Fitting a Minibinder to SecD

One glutamate stood out on the target, the preprotein translocase subunit SecD from Pseudomonadota: it formed salt bridges with two arginines of the starting design, a 93-residue minibinder. All structures and outcomes here came from computational prediction and assessment of the interface, not from measurement.

Target: MKAEDILPDERNQAELNGVVIRKGTVAAFLANAKAWCDSSTDPAHKQAAERDILDAMPALQALGLFEVLSVRNAALRKMITRMHG

Starting binder: DDEEKEEIEELKEALKEAKKKAKKKAKKFSDDEEKLDKVLFVFSQFQELFNAIEDEIENGSSGSVADIFAIDDLFDVDAFRRFFKRLIKRILS

Here is the predicted structure of the unmutated complex.
Amino acid sequence: MKAEDILPDERNQAELNGVVIRKGTVAAFLANAKAWCDSSTDPAHKQAAERDILDAMPALQALGLFEVLSVRNAALRKMITRMHG
Amino acid sequence: DDEEKEEIEELKEALKEAKKKAKKKAKKFSDDEEKLDKVLFVFSQFQELFNAIEDEIENGSSGSVADIFAIDDLFDVDAFRRFFKRLIKRILS
């Protein structure tokens, strides 16, 4: 699930620190993280959610989401921190 | 839960205050409408987060937000206030 899938067509994005952030980025992350962490999610869906999470990380980092919130799930936290630059 | 409802209302108020301050600063120190639009857009993303938390509280679900993030962080209003100050400076600098 991508940010554009959640919200239709108004003021859809902004740039922050050279990174484009789309409307719905946080909502999409919450949905993808839920699917990724859910043990009943089939493997193909989990792989798609993982890919979408990783693709969204630059935008989420530019927003500073993880400056104020800590990821509780250890596996998700490890996946996200592998993207450090 | 009544305690959680009070905490989400405090978070929503902290967001409202930060947005109000950011709008004042954007208008006072910048004639760049793009920075005002960025402030409004960026803060709307945190409004989406708080709306998701509120929905889970009102519907009584053990929803995805609490499963993803540490619960103590979700209701640390002072941490959010400090973060919003940093965020405003980042957007407007």
């Amino acid at each position: 699930m991508k940010a554009e899938d959640i919200l239709p067509d108004e003021r859809n994005q902004a740039e922050l620190n050279g990174v484009v952030i789309r409307k719905g980025t946080v909502a999409a992350f919450l949905a993808n993280a839920k699917a990724w962490c859910d043990s009943s999610t089939d493997p193909a869906h989990k792989q798609a959610a993982e890919r979408d999470i990783l693709d969204a990380m630059p935008a989420l980092q530019a927003l500073g989401l993880f400056e104020v919130l800590s990821v509780r799930n250890a596996a998700l936290r490890k996946m996200i921190t592998r993207m450090h630059g | 839960d009544d305690e959680e409802k009070e905490e989400i209302e405090e978070l929503k108020e902290a967001l409202k205050e930060a947005k109000k301050k950011a709008k004042k600063k954007a208008k006072k120190f910048s004639d760049d409408e793009e920075k005002l639009d960025k402030v409004l857009f960026v803060f709307s993303q945190f409004q989406e987060l708080f709306n998701a938390i509120e929905d889970e509280i009102e519907n009584g679900s053990s929803g995805s937000v609490a499963d993803i993030f540490a619960i103590d962080d979700l209701f640390d209003v002072d941490a959010f206030r400090r973060f919003f100050k940093r965020l405003i400076k980042r957007i407007l600098s």

That glutamate, E67, faced binder helix 3. Binder helix 2 lay against target residues 12–15, 21–23 and L63, while a loop and short strand ran along target L69 to R72. Each mutant was made from the running best, initially the starting design.

Grafting K38R, A66V, F69A and F83G onto the running best greatly loosened its predicted grip. In the binder's loop, F69 had rested against target F29, L65, F66, L69 and V71, while F83 on helix 3 had covered target G64, E67 and V68. Losing both rings plausibly removed much hydrophobic contact, but the mutant could not be placed reliably.

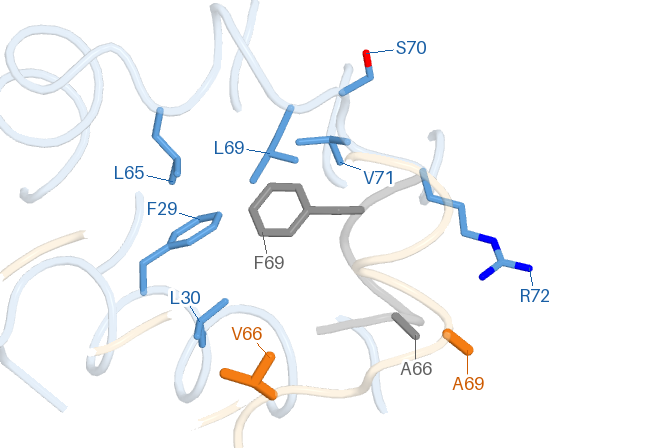
F69A and A66V, overlaid on the earlier pose near target F29, L69 and R72, with old side chains gray, new ones orange and target residues blue. The close-ups each come from a single predicted structure, whose polar contacts are dashed; a bond that most other predictions lack is treated as absent in the text.

The next mutant carried K38I, D67S, F69Y and F83Q, and its computed affinity fell sharply. The binder shifted, leaving Y69 out of the hydrophobic patch and only grazing target K34. Binder Q83 kept target V68 alone of the ring's three partners.

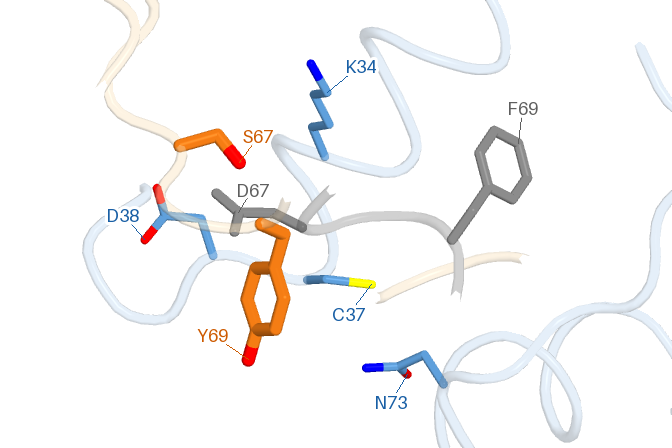
F69Y and D67S near target K34 and D38, with the old binder overlaid on the new pose.

Introducing Q45N and D73K increased the predicted affinity, and both were carried forward. On binder helix 2, Q45 had simply leaned on target L63. Asparagine, one methylene shorter, kept that contact and hydrogen-bonded to the backbone of target R22, T25 and V26, while nearby binder E48 gained bonds to target G24 and V26. This network probably outweighed the loss of binder D73's bonds to target S70.

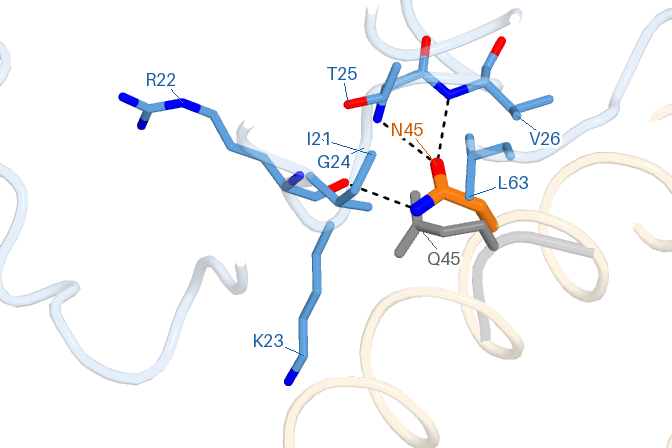
Q45N among target R22, T25, V26 and L63.

K38L, A52R, S64Q and F69T made what was likely a poorer binder than the running best. Binder R52 reached target A27, but the small T69 gave up the ring's hydrophobic partners. The pose moved, and binder E48 lost its hold on target G24.

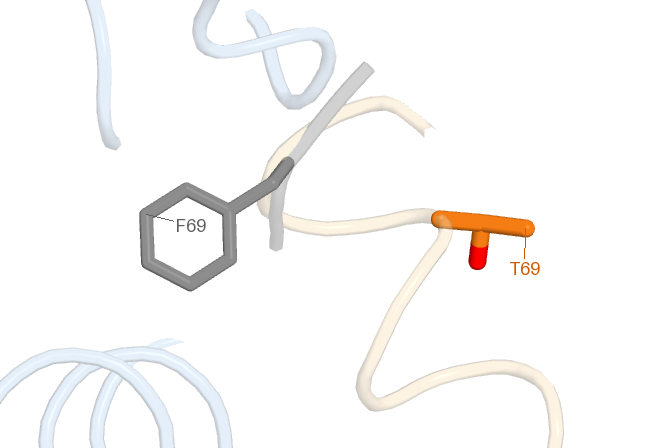
F69T, with the old binder overlaid on the new pose and no target residue near enough to draw.

With D37F, E48D, A52L and F69M, the modelled complex seemed more loosely bound. Binder E48 had bonded to the backbone of target G24, V26 and A27, at the start of a helix, where exposed amide groups typically welcome a carboxylate. Aspartate merely touched A27, apparently too short to make those bonds. Binder M69 stayed in the hydrophobic patch but lost target F29 and L30.

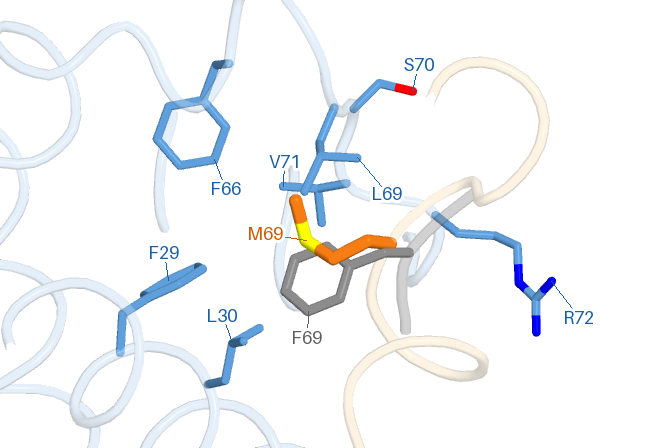
F69M beside target F29, F66, L69 and V71.

Adding F75K and F83L to the running best weakened its expected grip severely. Binder position 75 had no stable contact before or after. Binder L83 kept target G64 and V68 but lost E67, suggesting that leucine covered this surface less fully than a flat ring. Elsewhere, binder E48 lost its bonds to target V26 and A27.

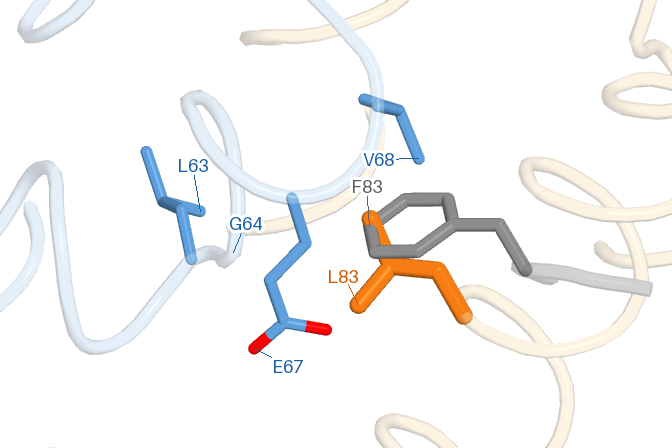
F83L against target G64, E67 and V68.

Next came N45F and D67E, which lowered the predicted affinity greatly. Binder F45 touched target I21 to K23, T25, V26 and L63, yet a phenyl ring cannot supply asparagine's hydrogen bonds. Wider contact seemed a poor exchange for pairing with polar backbone. Binder position 67 remained peripheral.

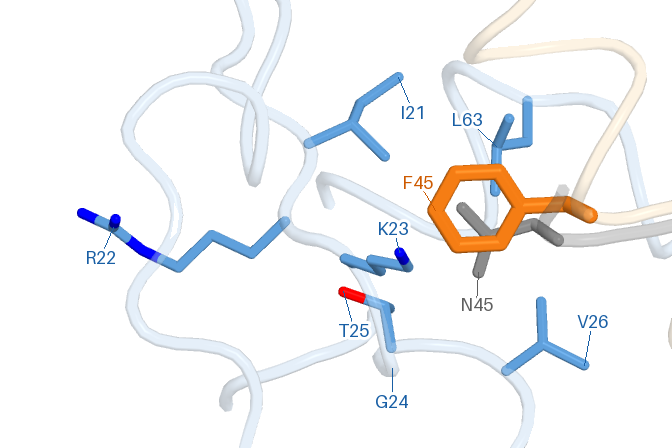
N45F among target R22, T25, V26 and L63.

Introducing F41S and F83R caused a large drop in computed affinity. On binder helix 2, serine traded the ring's contacts with target N12, Q13, A14 and K23 for a bond to the backbone of I21. Binder R83 likewise traded packing for a backbone bond, to target E67, whose salt bridge with binder R86 disappeared. These polar bonds apparently did not repay the lost surface.

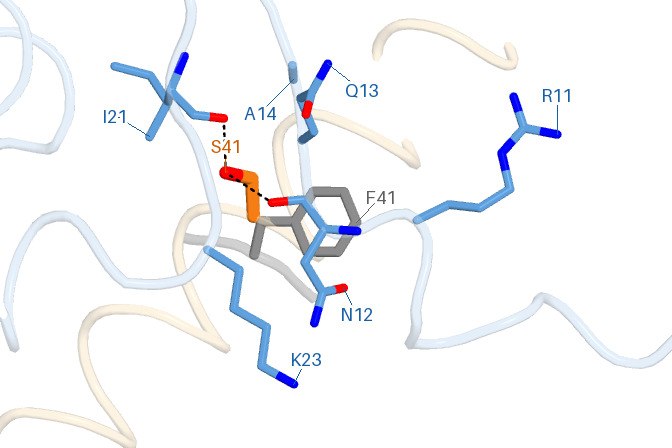
F41S near target N12, Q13, A14 and I21.

E48R, L74F, F83Y and R90L gave a far poorer binder by prediction. Binder R48, long and positive, lost the bonds at the start of the target helix, and L90 could not keep the salt bridge to target E67. A new bond from binder Y83 to the backbone of target L63 did not rescue the combination.

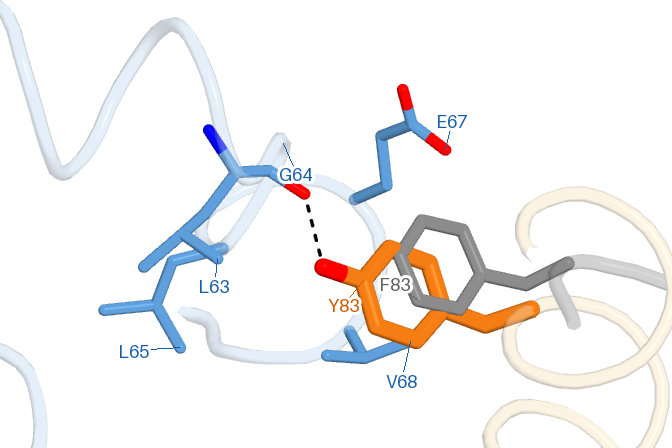
F83Y beside target L63, G64, E67 and V68.

With E7H, F41V, A70S and L87Q, the modelled complex seemed more tightly bound, and this mutant became the running best. The compact binder V41 lost target N12 but added I21 and R22. On helix 3, binder Q87 hydrogen-bonded to the backbone of target L63, which leucine had only brushed. Either replacement may have helped; binder H7 made no lasting contact, and position 70 kept its main-chain bond.

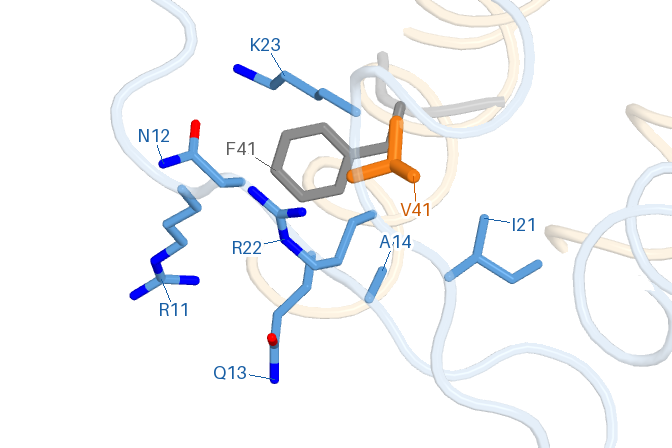
F41V against target Q13, A14, I21 and R22.

Grafting E13K, V41F, S44K and S70A onto this design loosened its predicted grip drastically. The restored binder F41 regained target N12 at the expense of I21 and R22, while binder K44 largely lost serine's contact with target K23, perhaps through charge repulsion. Binder R90 also lost its salt bridge.

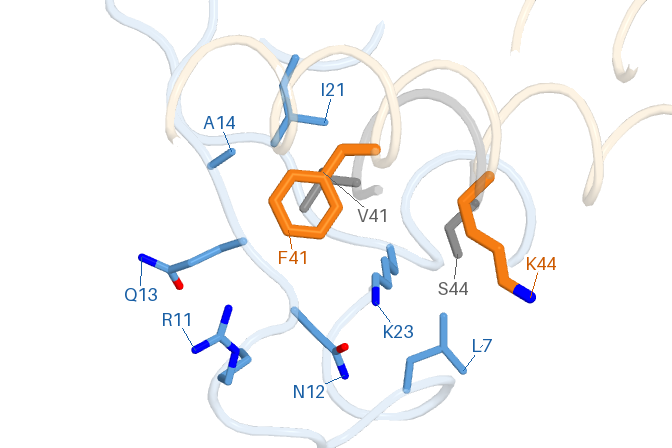
V41F and S44K near target N12, A14, I21 and K23.

For D37L, E48D and A66P, the computed affinity was lower than that of the running best. Binder L37 touched target R11 and Q13 but gave up a salt bridge to R11, and binder D48 again failed to bond to the target backbone. In the binder's loop, P66 preserved the main-chain bond to target R72.

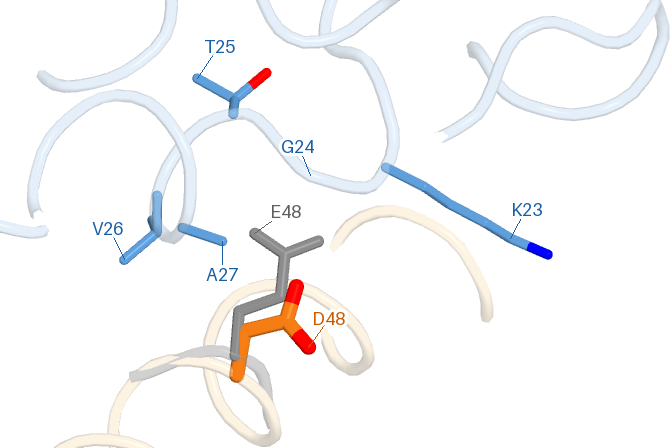
E48D beside target G24, V26 and A27.

Introducing F69Q, D72I and L74I raised the expected affinity, and all three were kept. Binder Q69 left the hydrophobic patch, but I72 and I74 on the strand both settled against target L69, and binder I71 gained target A33. Nonpolar contact along this rearranged stretch may have made the ring at 69 dispensable.

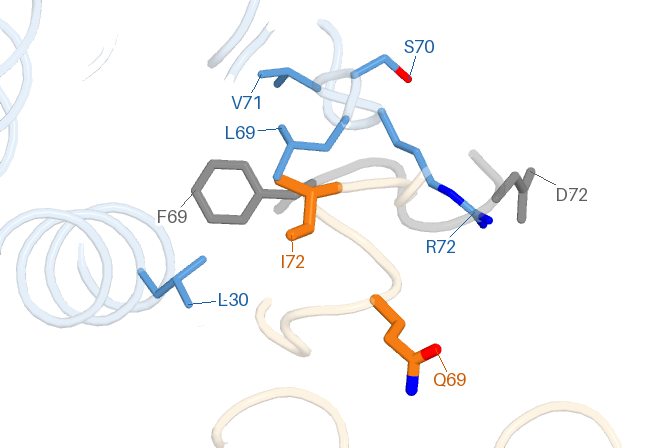
F69Q and D72I near target L69 and R72, with the old binder overlaid on the new pose.

V41F, S44Q and N45Y produced a predicted binder far weaker than the running best. Binder Y45 bonded to the backbone of target I21, R22 and K23, but no longer to T25 and V26, and binder E48 also lost its V26 bond. Binder F41 again gave up target I21 and R22. Hydrogen bonding alone seemed insufficient at 45; size and placement probably mattered too.

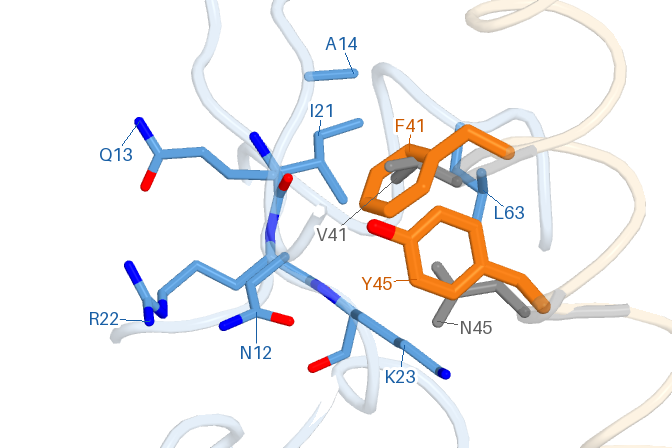
N45Y and V41F among target A14, I21, R22 and K23.

With I72Y, F75I, A79V and F83W, the modelled complex seemed much more loosely bound. Binder Y72 reached into the hydrophobic patch, and W83 added a hydrogen bond to target E67. However, binder F75 had by now spread over target E67 to S70, and isoleucine retained only V68. These mixed changes did not explain so large a loss.

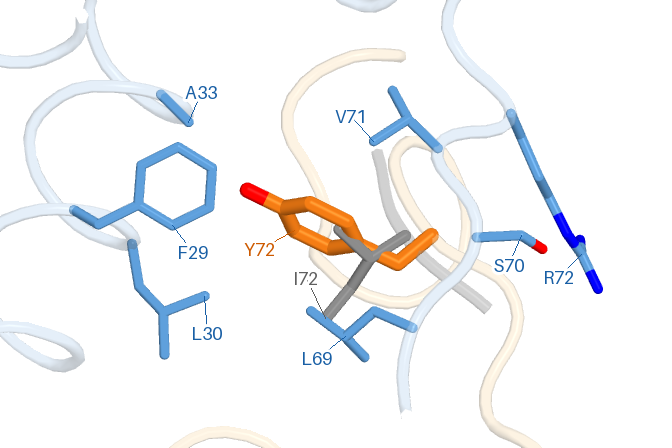
I72Y among target F29, L30, L69 and V71.

Placing D37E, L40P and E48R on the running best greatly weakened its computed grip. None of the new side chains held a steady contact, so binder E48's backbone bonds were gone again. Proline, which lacks an amide hydrogen, may also have distorted binder helix 2.

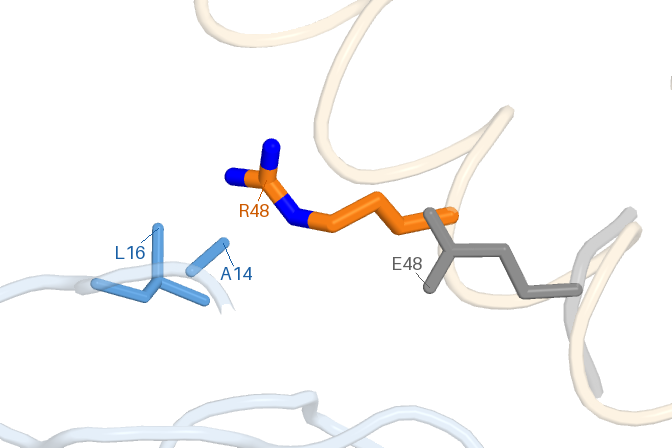
E48R with target A14 and L16, the old binder overlaid on the new pose.

Another mutant combined L40F and F83I, and its predicted affinity was lowered. Binder position 40 still only skimmed target K23. The branched binder I83 kept target E67 and V68 but lost G64, where the absence of a side chain may suit a flat ring. Binder R90's salt bridge was also lost.

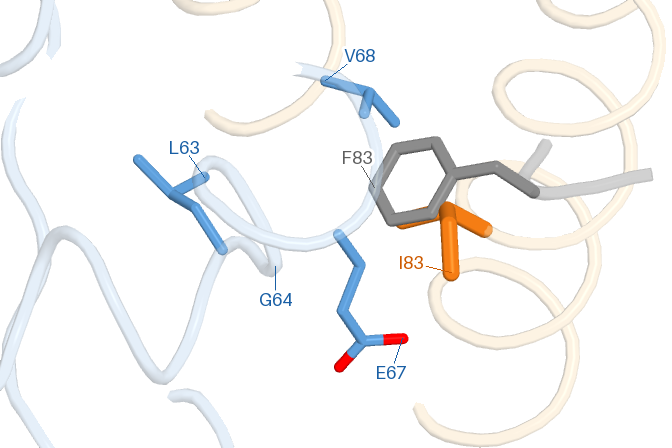
F83I against target G64, E67 and V68.

Introducing L40K, A66L, F75H and R86N decreased the expected affinity. Binder H75 exchanged some packing for hydrogen bonds to target E67 and S70, and binder L66 added target C37. The short, neutral binder N86 lost the salt bridge to target E67, a plausible contributor to the decline.

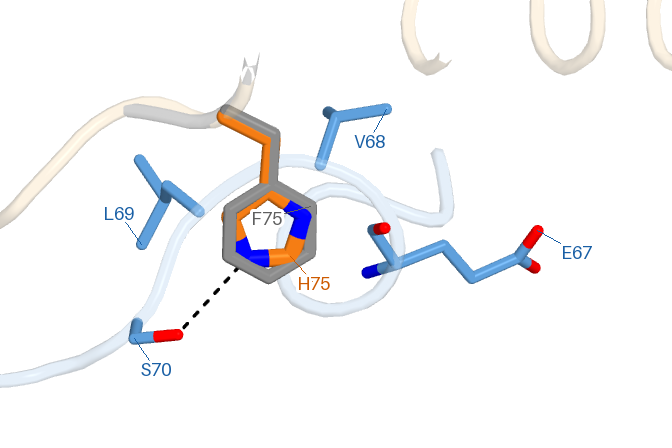
F75H beside target E67, V68, L69 and S70.

The overall best therefore carried E7H, F41V, Q45N, F69Q, A70S, D72I, D73K, L74I and L87Q. It was predicted to bind far better than the starting design, with a confidently modelled interface.

Final binder: DDEEKEHIEELKEALKEAKKKAKKKAKKFSDDEEKLDKVLVVFSNFQELFNAIEDEIENGSSGSVADIQSIIKIFDVDAFRRFFKRQIKRILS

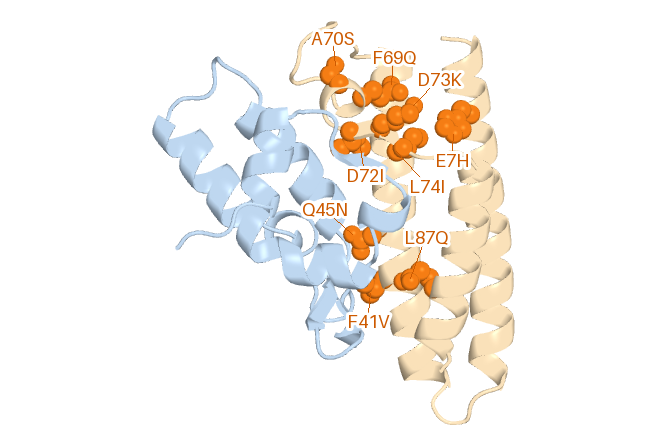
The final complex, with the target pale blue, the binder pale orange and side chains that differ from the start as orange spheres.

On binder helix 2, the predictions favored polar side chains sized to meet the target backbone between R22 and A27: asparagine at 45 and glutamate at 48, with a compact valine at 41 nearby. Along the binder's loop and strand they favored hydrophobic residues, with I71 against target A33, I72 and I74 against target L69, and F75 across target E67 to S70. On binder helix 3 they favored phenylalanine at 83 over target G64 and V68, glutamine at 87 for the backbone of target L63, and arginines at 86 and 90 for target E67.

The predictions disfavored binders with aromatic rings at 45, aspartate or arginine at 48, proline within helix 2, neutral residues at 86 or 90, or any tested substitute for F83. Because every mutant combined several replacements, each of these preferences remained an inference, firmest where the same pattern recurred.